Interviewer: An isoleucine on a loop of the target, a DUF4377 domain-containing protein, nestles against leucine and tryptophan side chains of the starting nanobody. Both chains are numbered sequentially, with no antibody scheme.

The target is: MKQILILIFAICLFSNCSKDDSNNDVNIRLSNVTDMDFKNIIVNTTNYGNLKSNQVSEYKNFNKAYRYAYVELNIGEETYTIQPIDYVGETPLTNGNYTYQLDLVSYNEGFLDLTITLIEE

The starting nanobody is: QLQLVESGGGLVQPGGSLRLSCEASGSTSSILLMAWYRQAPGKQRELVAWIATDGSTNYADSVKGRFTISRDNAKNTVYLQMNSLRPEDTAIYYCAAWWIEDDRFGQHWGKGTPVTVSS

How do they meet?

Designer: Every structure and outcome here is computed, reflecting how a prediction sees the interface, and none is measured. That isoleucine is target Ile85, touched by binder Leu33, Trp50 and Trp98. In CDR3, binder Phe105 rests against target Tyr68, Ile82 and Ile116, and its backbone hydrogen-bonds to that of Ile116.

Interviewer: What happens with D103Y, F105R and G106F in CDR3?

Designer: Computed binding goes down sharply. Binder Asp103 and Gly106 only graze the target, while Phe105 is well seated, and the variant has no reliable pose. Putting a charge in the ring's place is a plausible cause, though the changes cannot be separated.

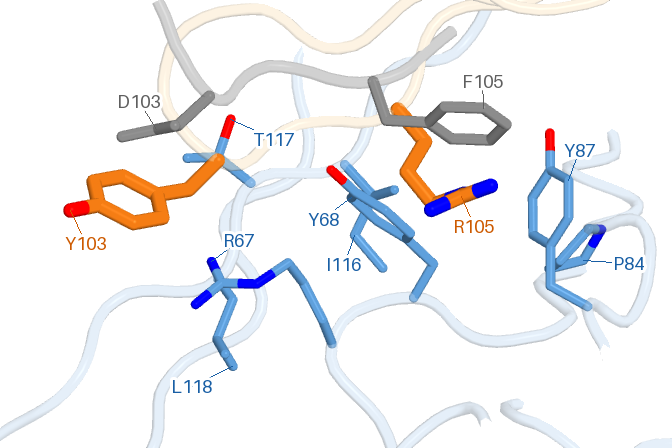
F105R and D103Y laid onto the earlier pose near target Tyr68 and Ile116, with old side chains gray, new ones orange and target residues blue. These views use one predicted model apiece and draw its polar contacts as dashes; only those that persist from model to model count as bonds in the text.

Interviewer: And A35Q, in CDR1?

Designer: It ranks about the same. Binder Ala35 has no lasting contact, while glutamine reaches target Ile85 without evident benefit. The starting design stays.

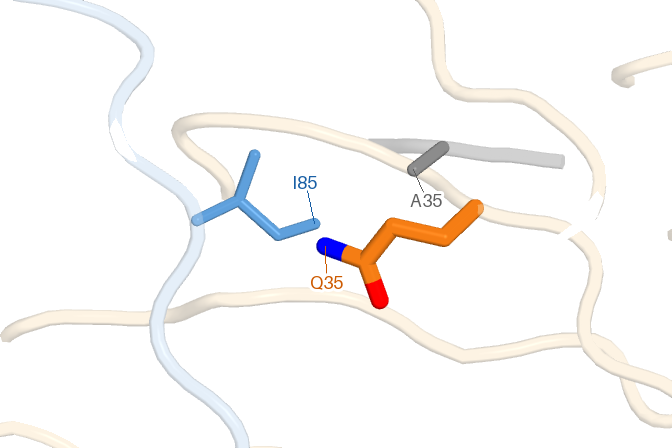
A35Q beside target Ile85.

Interviewer: How about W50Y in CDR2, with W98M and F105D in CDR3?

Designer: That ranks lower. The original binder tryptophans cover target Ile85 and its neighbors, and Phe105 occupies a largely nonpolar patch. Smaller side chains and a carboxylate probably suit these surfaces poorly, but the new placement is uncertain.

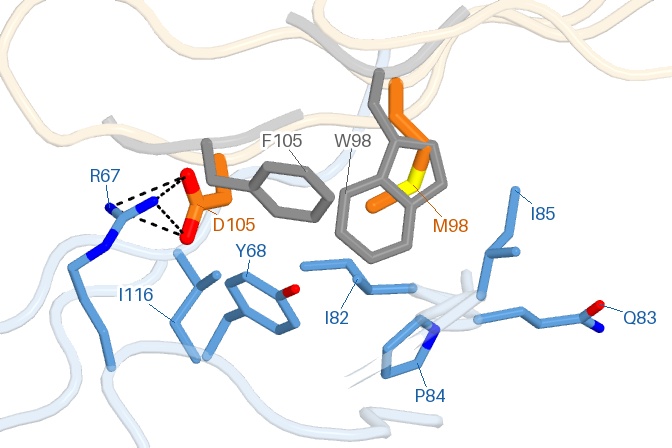
F105D and W98M near target Tyr68, Ile85 and Ile116.

Interviewer: What of D54G in CDR2, with W98D and I100G in CDR3?

Designer: The set is computed to be unfavorable. Binder Trp98 lies against target Gln83, Pro84 and Ile85, whereas aspartate only brushes Ile85. Binder Trp50 also loses target Tyr87, and Gly100 gives up a faint touch on target Tyr68. Position 54 has no steady contact either way, so lost nonpolar packing is my guess.

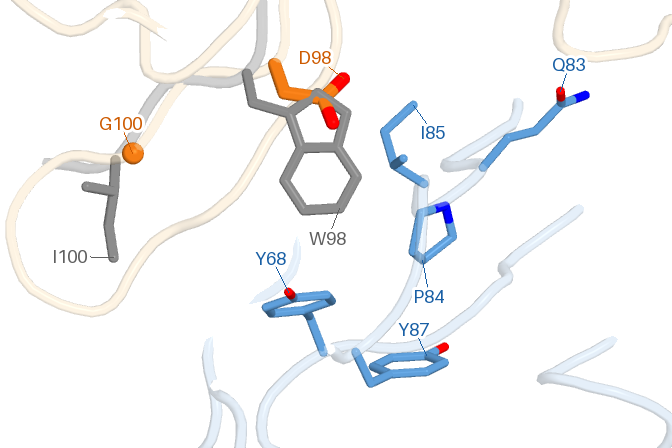
W98D and I100G with target Tyr68, Pro84 and Ile85.

Interviewer: Suppose CDR3 takes I100V, F105Y and Q107R.

Designer: The variant is inferior by the score. Beforehand, binder Gln107 hydrogen-bonds to the backbone of target Gln83, and Ile100 skims target Tyr68; afterward, no pose is dependable. Tyrosine's hydroxyl may fit badly where Phe105 sits, but that change is not isolated.

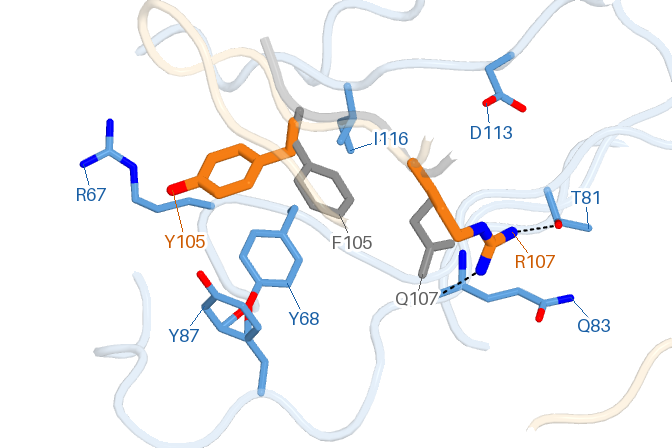
F105Y and Q107R among target Tyr68, Gln83, Asp113 and Ile116.

Interviewer: What does Q107N do by itself?

Designer: Computed binding is essentially unchanged. The shorter amide makes the same hydrogen bond to the backbone of target Gln83, and the change is not kept.

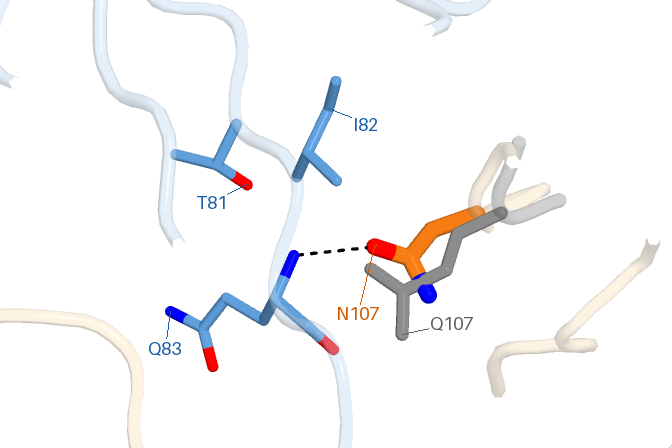
Q107N beside target Thr81, Ile82 and Gln83.

Interviewer: And Q107R by itself?

Designer: It ranks higher and becomes the best design so far. Binder Arg107 trades the bond to target Gln83 for a salt bridge with target Asp113, probably helped by its reach and positive charge. Binder framework Trp109 gains target Tyr107 and Asn108, although some contacts go, including binder His108's bond to Asp113. The earlier setback with Q107R therefore seems to involve its companions.

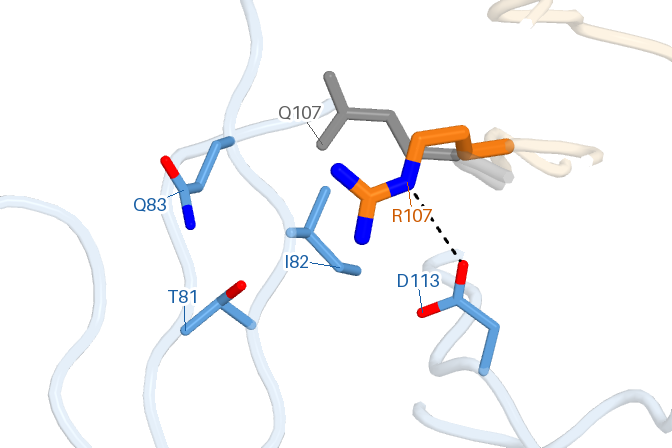
Q107R with target Gln83 and Asp113.

Interviewer: On that background, what about A52G in CDR2, with W98L and W99Y in CDR3?

Designer: They rank far lower. Binder Ala52 has no steady partner, Trp98 now only grazes the target, and Trp99 leans on target Thr115. All three side chains shrink, which may unsettle the loops, but there is no trustworthy pose to show it.

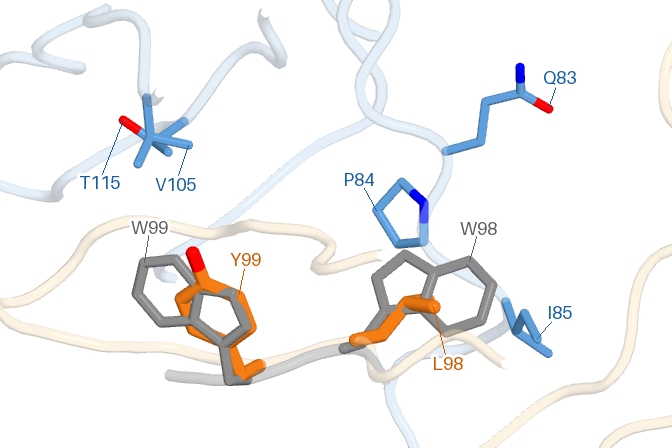
W98L and W99Y laid onto the earlier pose near target Ile85 and Thr115.

Interviewer: How does G106N fare in CDR3?

Designer: Computed binding goes down steeply. Binder Gly106 lightly touches target Leu114 and Thr115, and with asparagine the binder cannot be placed confidently. I infer that there is little room here, or that the loop needs a backbone shape that glycine adopts easily.

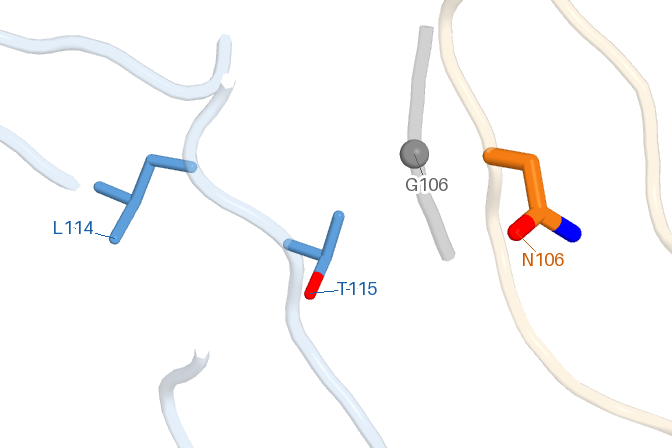
G106N next to target Leu114 and Thr115.

Interviewer: And R104S, F105R and H108L, in the same loop?

Designer: That combination is computed to be strongly unfavorable. It removes binder Arg104, which lies along target Thr115 and Thr117, as well as the Phe105 ring and His108's light touch on target Tyr107. No clear pose emerges. Arginine at binder position 105 is again a suspect, though again in company.

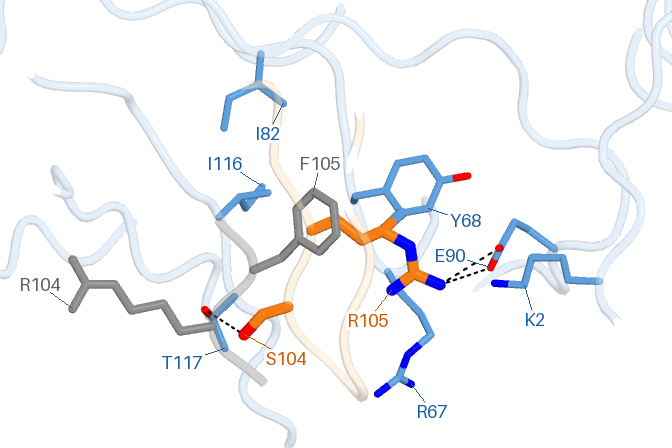
F105R and R104S near target Tyr68, Ile116 and Thr117.

Interviewer: What about A52M and T53R in CDR2?

Designer: Computed binding goes up, and both are carried forward with Q107R. Neither position has a steady target contact before or after. Binder framework Lys111 newly meets target Asn108, but the contacts do not really explain the gain.

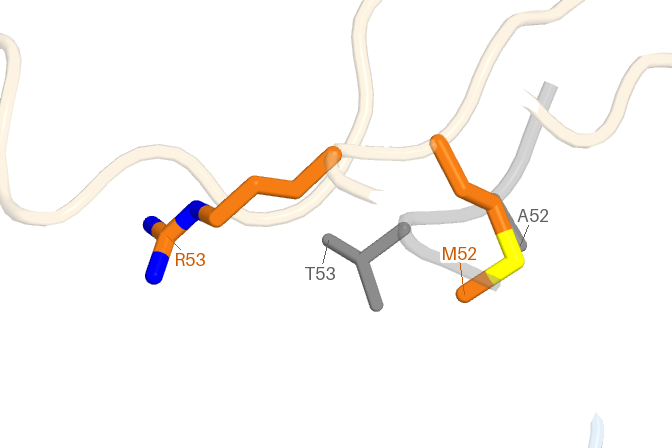
A52M and T53R, with no target residue close enough to draw.

Interviewer: What follows from L33N in CDR1, with W98L and D103N in CDR3?

Designer: The variant is far superior by the score and becomes the best design so far. The pose shifts. Binder Asn33 keeps leucine's contact with target Ile85 and adds a hydrogen bond to Asp86, while binder Leu98 covers target Pro84 as well as Ile85. Binder position 103 exchanges a backbone hydrogen bond to target Tyr68 for packing and backbone pairing with target Leu118.

Elsewhere, binder Leu32 moves from target Val88 to Tyr68, binder Arg45 meets target Phe111, and binder Trp99 leaves target Thr115. The gain may come from this whole reseating, and no single change can claim it.

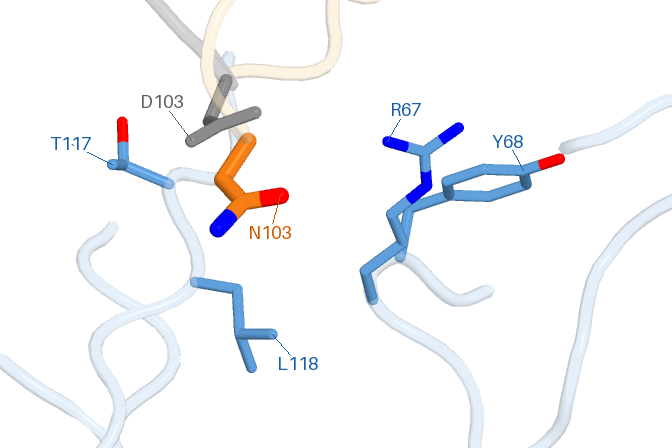
D103N with target Tyr68, Thr117 and Leu118.

Interviewer: From there, how do I51W and M52Q do in CDR2?

Designer: They rank lower. Binder Met52 by now rests on target Ile85, which glutamine only skims, and position 51 stays marginal. Binder Asn33 loses its bond to target Asp86, and Arg53 its contact with target Tyr87. The bulky tryptophan may disturb the loop, though either change could be responsible.

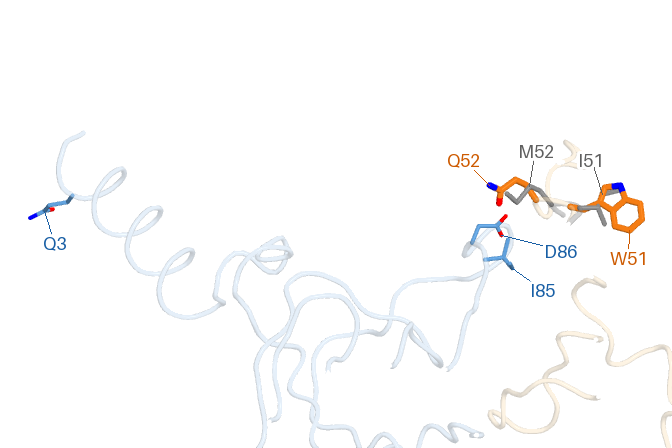
M52Q and I51W near target Ile85 and Asp86.

Interviewer: Consider L32M in CDR1, with N103D and F105N in CDR3.

Designer: Computed binding goes down a long way. Binder Leu32 and Phe105 both lean on target Tyr68, and Asn103 pairs with target Leu118; their replacements yield no reliable pose. A small amide seems a poor substitute for the ring, but the other changes may contribute.

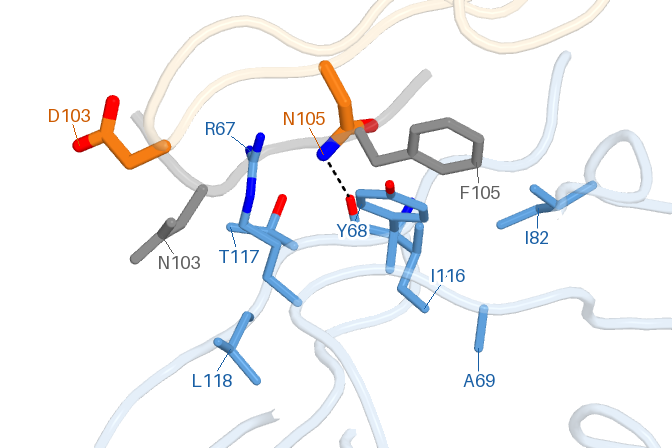
F105N and N103D among target Tyr68, Ile116 and Leu118.

Interviewer: What about R104E and R107H in CDR3?

Designer: The pair is far inferior by the score. Binder Arg104 lies on target Thr115 and Thr117, while Arg107 bridges to target Asp113 and bonds to the Thr81 backbone. The new pose is uncertain, but histidine is shorter and mostly neutral, and glutamate adds negative charge toward an already acidic site.

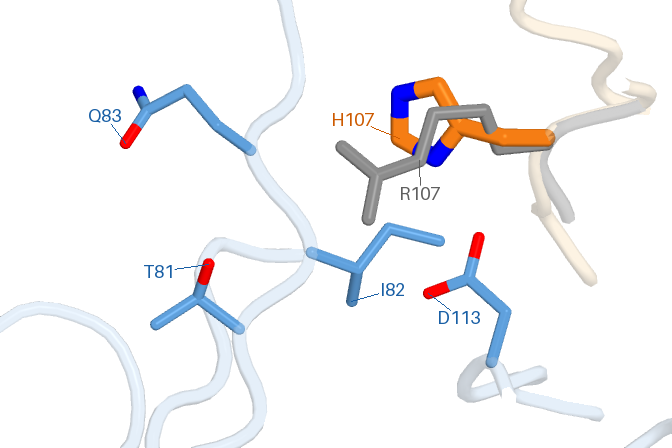
R107H laid onto the earlier pose beside target Thr81 and Asp113.

Interviewer: And F105L alone?

Designer: It ranks much lower. Leucine keeps target Tyr68 and Ile116, including the backbone bond, but loses Ile82 and Pro84. The pose shifts, and binder Arg53 loses contacts with target Asp86 and Tyr87. Being nonpolar is apparently not enough; the ring's size and shape seem to matter.

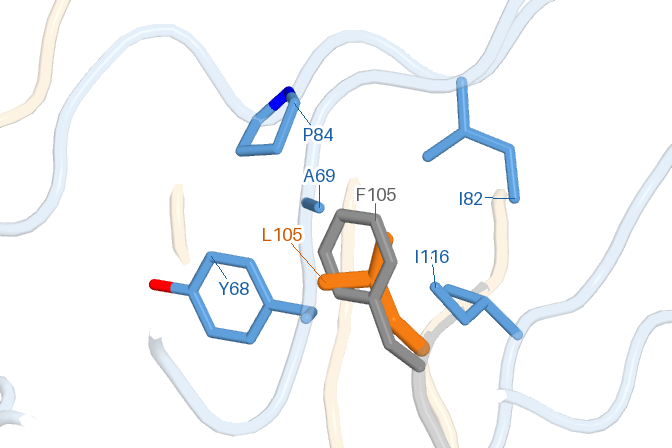
F105L with target Tyr68, Ile82, Pro84 and Ile116.

Interviewer: How about M52G and N58D in CDR2, with E101S in CDR3?

Designer: The ranking stays about level, and they are not adopted. Binder positions 58 and 101 have no steady contact in either form. Glycine gives up most of Met52's packing on target Ile85, suggesting that this contact is dispensable.

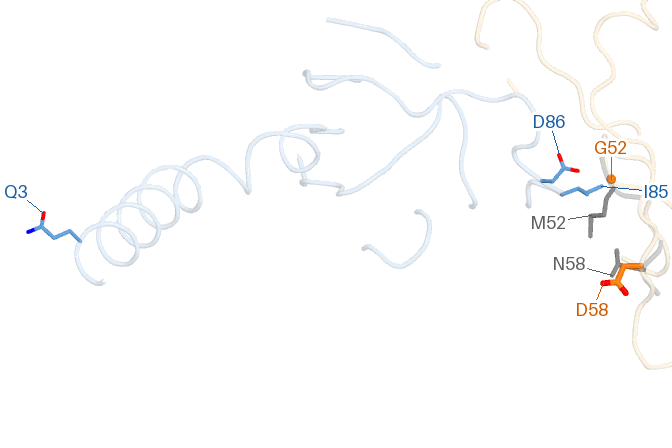
M52G and N58D with target Ile85 and Asp86.

Interviewer: What does N33K do in CDR1?

Designer: It is computed to be highly unfavorable. Lysine still touches target Ile85 and turns the hydrogen bond with Asp86 into a salt bridge. However, the pose shifts, binder Arg45 leaves target Phe111, and binder Arg53 loses hydrogen bonds to target Tyr68 and Asp86. Accommodating the longer side chain seems to cost more than the new contacts return.

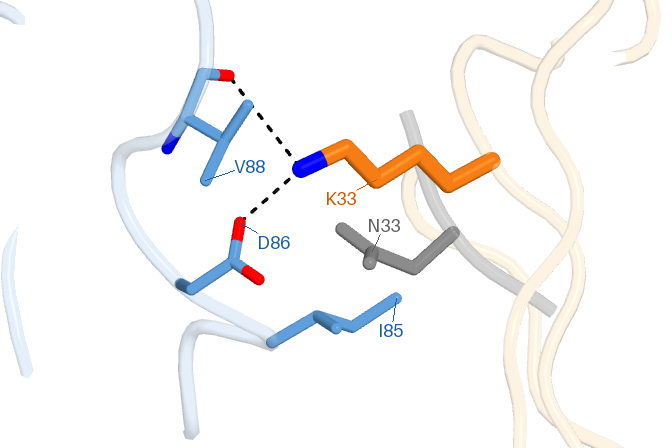
N33K near target Ile85, Asp86 and Val88.

Interviewer: Which design is best overall?

Designer: The one carrying L33N, A52M, T53R, W98L, D103N and Q107R. It ranks far higher than the start, and its interface is confidently predicted.

Its sequence is: QLQLVESGGGLVQPGGSLRLSCEASGSTSSILNMAWYRQAPGKQRELVAWIMRDGSTNYADSVKGRFTISRDNAKNTVYLQMNSLRPEDTAIYYCAALWIEDNRFGRHWGKGTPVTVSS

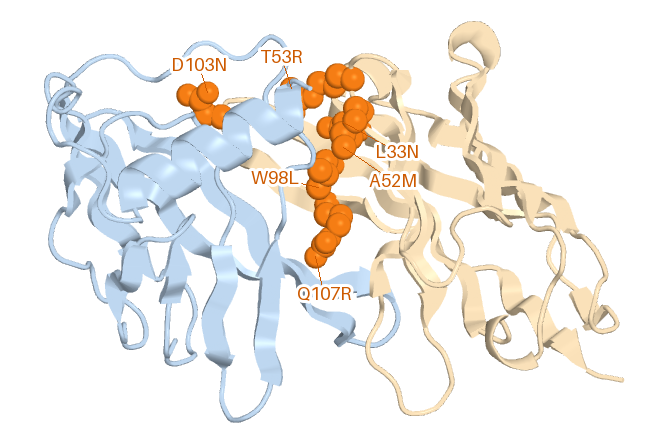
The final complex, with the target pale blue, the binder pale orange and side chains that differ from the start as orange spheres.

Interviewer: So what does this target want from a binder?

Designer: The predictions favor a CDR3 that pairs its backbone with target Ile116 and Leu118, here through binder Phe105 and Asn103. Single changes give the clearest evidence: phenylalanine at binder position 105 to span target Tyr68, Ile82, Pro84 and Ile116, glycine at 106, and arginine at 107 to reach target Asp113.

They also favor nonpolar cover for target Ile85, from binder Trp50 and Leu98, with polar partners for the acids nearby. Binder Asn33 bonds to target Asp86, and in the final pose Arg53 forms salt bridges with target Asp86 and Glu90. Asn33, Arg53, Leu98 and Asn103 all arrive in groups, so their individual worth is less certain.

The predictions argue against replacing Phe105, even with leucine, and against asparagine at 106, lysine at 33, or giving up Arg104 and Arg107 together. A new salt bridge appears to help only when the rest of the interface can accommodate it.